Fitting a nanobody to citramalate synthase

The starting design is a 115-residue nanobody that sits along a helical stretch of its target, citramalate synthase.

Target sequence, possibly a single domain: MDGFVRHQIEGASVEIDVVPVTPRGYCARFRIFRDASDKPEWHQVHVSDSVFDTPEEAEEAARSMAVEQVLAGGGS

Starting nanobody: QVQLQESGGGLVQAGGSLRLSCAVSGITVSRIAIYWYRQAPGKQRELVAIITPFGSTAYADSAKGRFTISRDNTKNTVYLQMDNLKPEDTAVYYCNAFVNRVDYWGQGTQVTVSS

Backbone model:
Amino acid sequence: MDGFVRHQIEGASVEIDVVPVTPRGYCARFRIFRDASDKPEWHQVHVSDSVFDTPEEAEEAARSMAVEQVLAGGGS
Amino acid sequence: QVQLQESGGGLVQAGGSLRLSCAVSGITVSRIAIYWYRQAPGKQRELVAIITPFGSTAYADSAKGRFTISRDNTKNTVYLQMDNLKPEDTAVYYCNAFVNRVDYWGQGTQVTVSS
């Protein structure tokens, strides 16, 4: 899983970046595009000790946070 | 192996309440997000509510203020409390998890709201 992971969520495009961390584990960040000209900032998955055991777990957590944000009215 | 099973649907009069349950097996529910969707006859399936692994929640506009999603980690179960039900809430309700890029769905539970 190299590069950004991309999803379509309720009409928005979402990019997820999963990054390995030292000494082990993974963290994630996401950004939401409402149209092709958007240049959104990255949102770190912000929880104390937000280090995941697998890259798939980090991706799922970030995706769920993106879905939450889209439903809450598309904050950026 | 991840499995989801919905329950708690039924027939209720407008203004009434129901609590749906999504029993999760094969994975610890607090490690994943759980989504509630619904599908009315002749309509596309729509997202209703989400609870994230971190316990945060969000709702579609049609559900805000009336529905509450919650999680009971000891029972490995997610709930959708539906209050002030309306005939337009009539649908089959599904719980869903997206694990390792695979969608898992329950079989659905019918909710019917009569006027």

Numbering runs sequentially along each chain, not by an antibody scheme. All structures and outcomes here are computed predictions about the interface, not measurements.

In CDR2, the binder's I50, T52 and A58 lie along target S64 to L71, F54 nestles among hydrophobic side chains, and S56 hydrogen-bonds to target E68. In CDR1, R31 pairs with target D53 and E57, and Y35 hydrogen-bonds to target R63. In CDR3, F98 rests on target H7 and R63, while R101 forms a salt bridge with target E59. Each design mutates the best nanobody so far, the incumbent, and is compared with it.

What happens with S56N/R101L?

Result: Predicted affinity decreases sharply, and no reliable pose emerges. Leucine cannot reproduce the salt bridge from R101 to target E59, and asparagine may disturb the hydrogen bond to target E68. Either could be responsible.

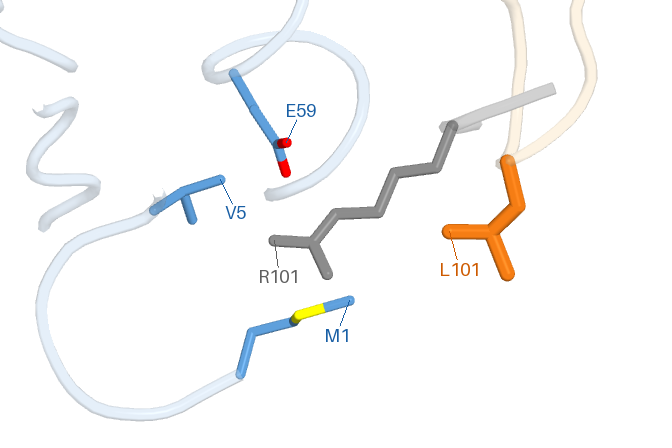
R101L overlaid on the earlier pose near target V5 and E59, with the old side chain gray, the new one orange and target residues blue. These views use one predicted model apiece and draw its polar contacts as dashes; some don't hold up in repeat predictions, and the text doesn't count them.

How does T52M/A58S fare in CDR2?

Result: There is a large decrease in predicted affinity, with the pose uncertain. T52 lies against target S64 and M65, where methionine may be too long, while serine brings a polar group to A58's contact with target E68 and L71.

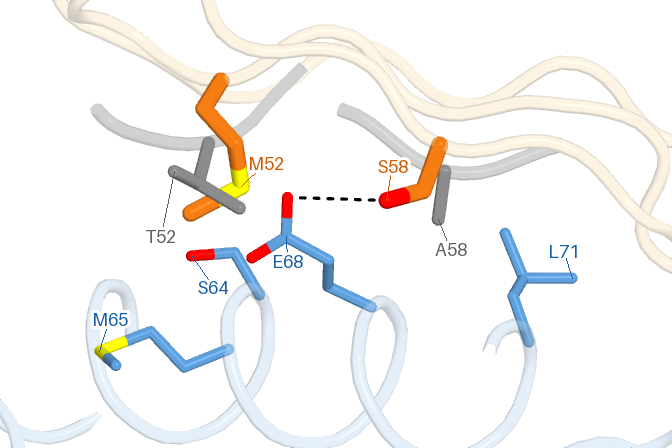
T52M/A58S with target S64, M65, E68 and L71.

What about F98W/D103S in CDR3?

Result: Predicted affinity is about unchanged. Tryptophan keeps target R63 and trades H7 for E60, suggesting room for a larger ring. Position 103 makes no lasting contact before or after. The starting design stays.

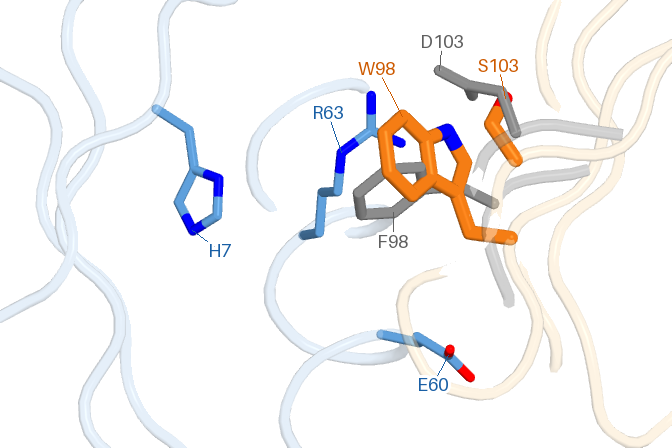
F98W/D103S with target H7, E60 and R63.

What does T57I/F98E do?

Result: Predicted affinity decreases steeply, and the nanobody's placement is unresolved. T57 only grazes target E68 in the incumbent. F98E is the likelier culprit, since it replaces the ring on target H7 and R63 with a negative charge near an acidic surface.

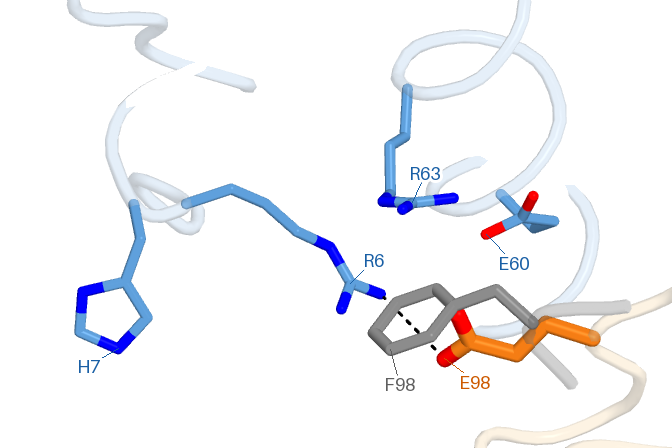
F98E with target R6, H7, E60 and R63.

How does A58Q do on its own?

Result: It greatly decreases predicted affinity. Alanine fits against target E68 and L71, but glutamine yields no dependable pose here, so there are no new contacts to explain why.

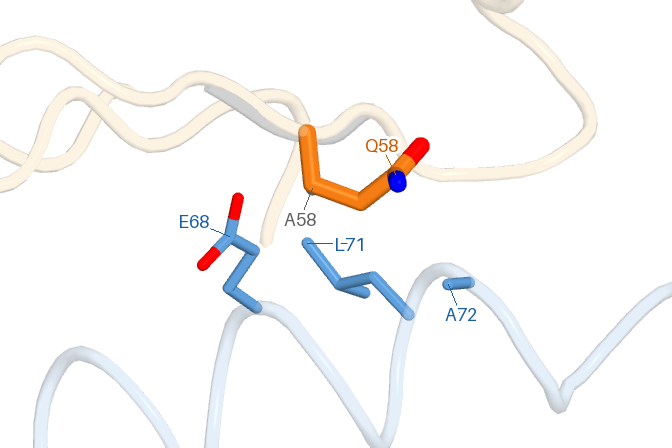
A58Q with target E68, L71 and A72.

What follows from P53M in CDR2?

Result: Predicted affinity increases. Proline only brushes target S64, whereas methionine lies against target E60 and A61, probably filling space that proline leaves open. Nearby, Y35 gains a hydrogen bond to target E60 as N100 loses one, and F98 leaves target R63. This becomes the incumbent.

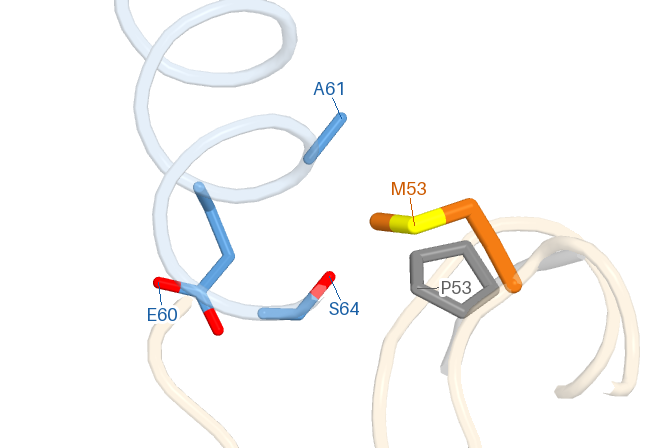
P53M with target E60, A61 and S64.

What happens with Y35L/F54L?

Result: Predicted affinity decreases substantially. L35 gives up tyrosine's hydrogen bonds to target E60 and R63 and hardly reaches V67. Where F54 touches target V45, V47, F52, A61 and M65, leucine keeps only V47 and M65, apparently underfilling this hydrophobic patch.

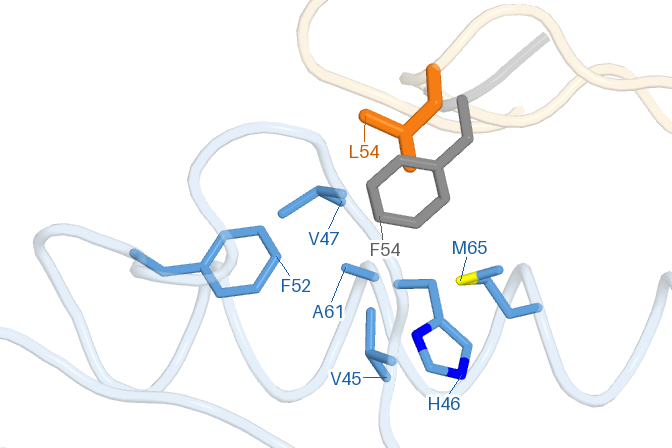
F54L with target V45, V47, F52, A61 and M65.

How does M53Y/S56Y compare?

Result: The decrease in predicted affinity is large. Y53 keeps target A61 but swaps E60 for F52. Y56 lies on target M65, whereas serine makes glancing contact with target E68. The two rigid rings may suit the helix poorly, though neither is tested alone.

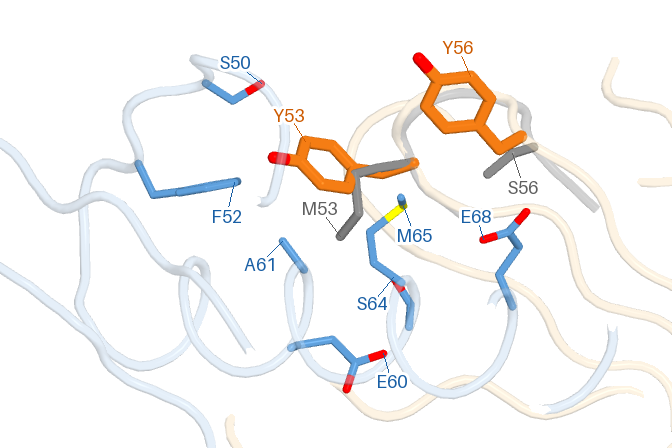
M53Y/S56Y with target F52, E60, A61, M65 and E68.

What is the effect of A58Y?

Result: Predicted affinity decreases markedly, without a trustworthy pose. A broad ring may be hard to accommodate where alanine meets target E68 and L71.

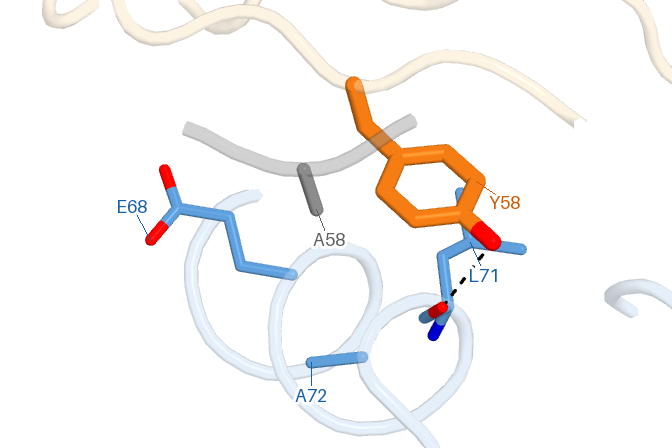
A58Y with target E68, L71 and A72.

What does T52N/A58K bring?

Result: Predicted affinity holds roughly steady. N52 exchanges threonine's contact with target S64 for a hydrogen bond to E68. K58 retains target E68 and L71, so a long, flexible chain can fit. Elsewhere, F98 gains contacts while R31, Y35 and F54 lose some. The P53M design remains the incumbent.

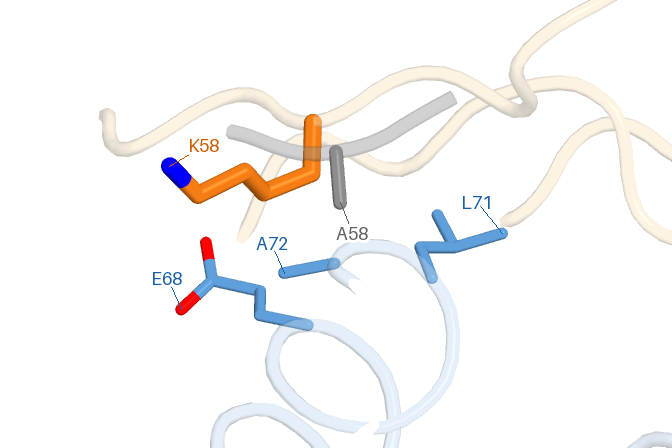
A58K with target E68, L71 and A72.

How does I32S/A58Q fare?

Result: This pair increases predicted affinity and is carried forward. Q58 keeps target E68 and L71 and extends to A72. F98 settles on target H7 and R63, though R31 loses its salt bridge to target D53. Position 32, in CDR1, has no stable target contact either way. Since A58Q alone fares badly in the starting design, its effect seems to depend on M53, S32 or both.

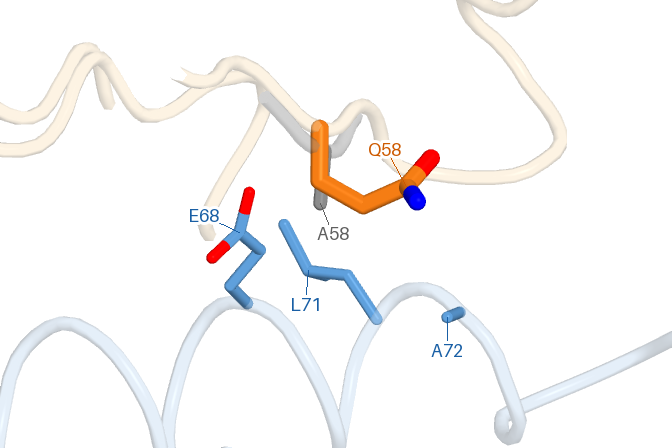
A58Q with target E68, L71 and A72.

What about Y35P/T52S?

Result: Predicted affinity decreases drastically, and the pose is in doubt. Proline removes the ring on target V67 and the hydrogen bond to R63, and may distort the binder's backbone. Serine trims a methyl group from the residue facing target S64.

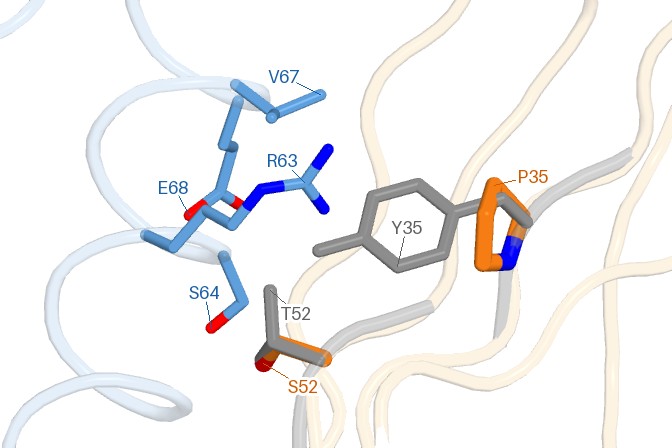
Y35P/T52S overlaid on the earlier pose near target R63, S64, V67 and E68.

What comes of S56Q/R101K?

Result: A steep decrease in predicted affinity, with no settled pose. Lysine preserves the charge but may not match arginine's fit against target V5 and E59. Glutamine may be too long to reproduce serine's hydrogen bond to target E68.

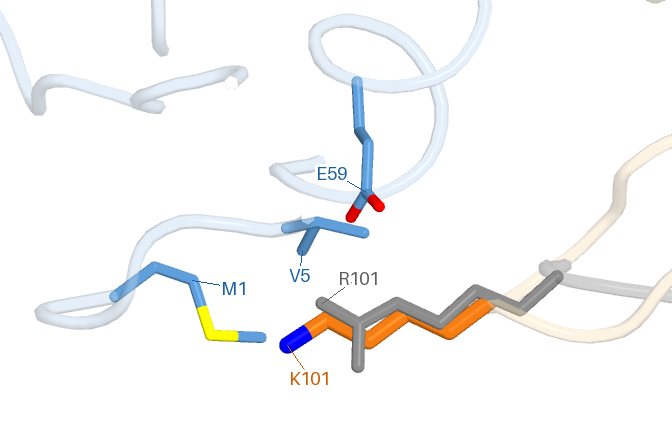
R101K with target M1, V5 and E59.

How does Y35F perform?

Result: Predicted affinity decreases greatly, and the pose cannot be trusted. Phenylalanine lacks the hydroxyl that bonds to target R63. That bond may matter when a bulky ring occupies this spot beside target V67.

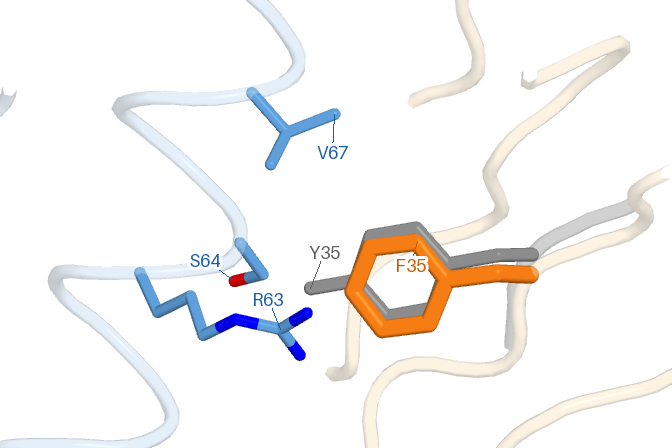
Y35F with target R63, S64 and V67.

What does M53L/R101K change?

Result: Predicted affinity decreases. L53 keeps target A61 but loses E60, while K101 keeps the salt bridge to target E59 but no longer rests against V5 or E59. Both side chains seem to cover less surface. The pose survives R101K here, casting suspicion on S56Q in the earlier pair.

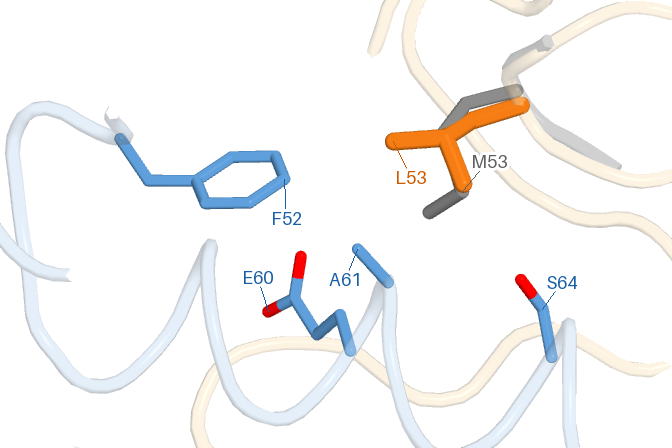
M53L with target F52, E60, A61 and S64.

What happens with T52A?

Result: It decreases predicted affinity. Threonine sits against target S64, but alanine only skims S64 and E68. Despite a new salt bridge from D103 to target R63, F54 loses target V45, A61 and M65, suggesting that position 52 helps seat the loop.

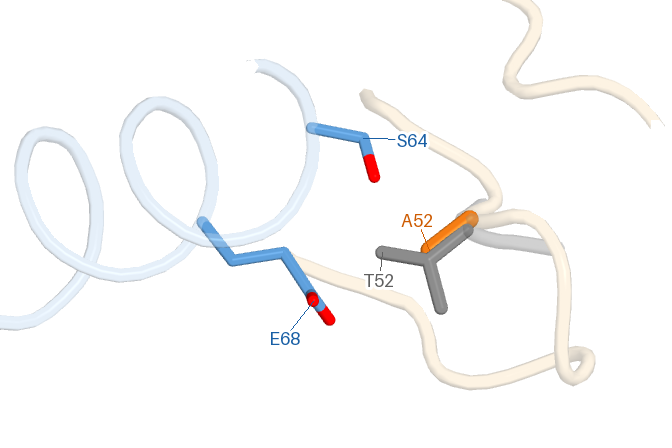
T52A with target S64 and E68.

How does T52Y/F98I turn out?

Result: Predicted affinity decreases severely, leaving no credible pose. Tyrosine may crowd target S64, and branched isoleucine cannot offer target H7 and R63 a flat ring. The two effects cannot be separated.

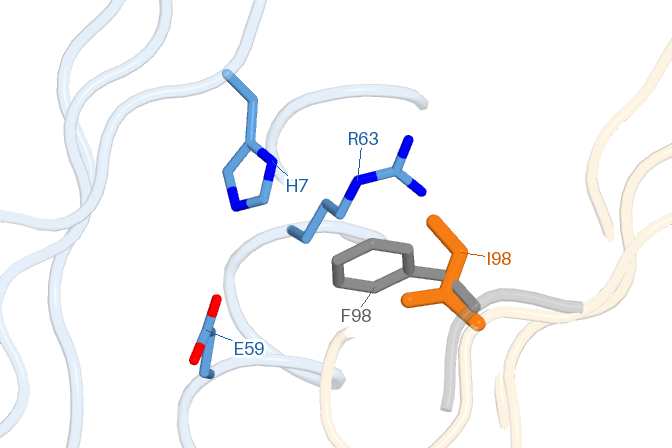
F98I overlaid on the earlier pose near target H7, E59 and R63.

What does Y35L/F98Y do?

Result: Predicted affinity increases, and both mutations are kept. L35 loses the hydrogen bond to target R63 and scarcely meets V67. Y98 retains target H7 and R63, adds E59 and E60, and hydrogen-bonds to E59. M53 also gains target S64. The new tyrosine plausibly drives the gain, though it is not tested alone. Evidently Y35 is replaceable in this setting, which points toward F54L in the earlier Y35L/F54L decrease.

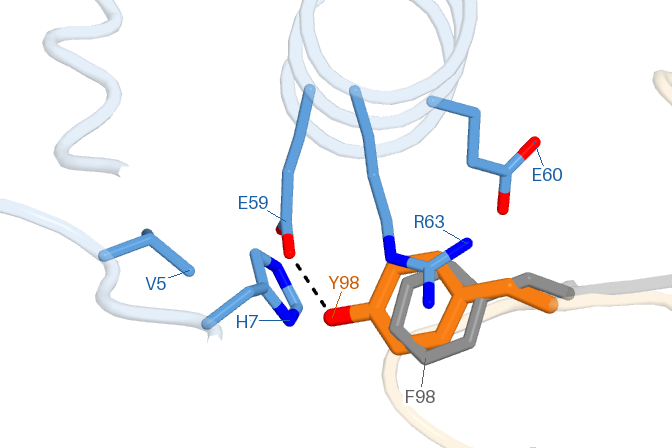
F98Y with target H7, E59, E60 and R63.

This design, I32S/Y35L/P53M/A58Q/F98Y, is the best overall, with a confidently modelled interface and a large increase in predicted affinity over the start.

Final nanobody: QVQLQESGGGLVQAGGSLRLSCAVSGITVSRSAILWYRQAPGKQRELVAIITMFGSTQYADSAKGRFTISRDNTKNTVYLQMDNLKPEDTAVYYCNAYVNRVDYWGQGTQVTVSS

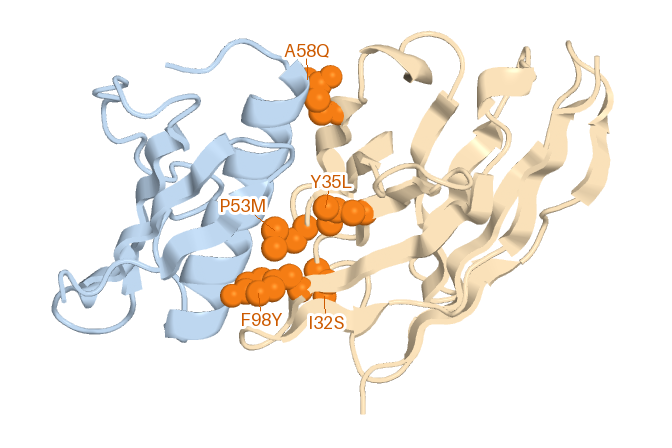
The final complex, with the target pale blue, the binder pale orange and side chains that differ from the start as orange spheres.

So what does this target want? The predictions favor close coverage of its helix by CDR2: methionine at binder position 53 against target E60, A61 and S64, phenylalanine at 54 in the hydrophobic patch, and compact threonine or perhaps asparagine at 52. Small S56 supplies a hydrogen bond to target E68. At binder position 58, glutamine can reach target A72, but it is favored only alongside M53 and S32.

In CDR3, the predictions favor an aromatic ring at 98, with tyrosine able to hydrogen-bond to target E59, and arginine at 101 to pair with the same glutamate. Binder residues R31, L47, I50 and N100 also carry the interface, but are never varied.

Changes to avoid on their own are T52A, A58Y and, with F98 in place, Y35F. Evidence from pairs also counts against long or bulky residues at binder position 52, larger ones at 56, a smaller one at 54, non-aromatic ones at 98 and losing the charge at 101.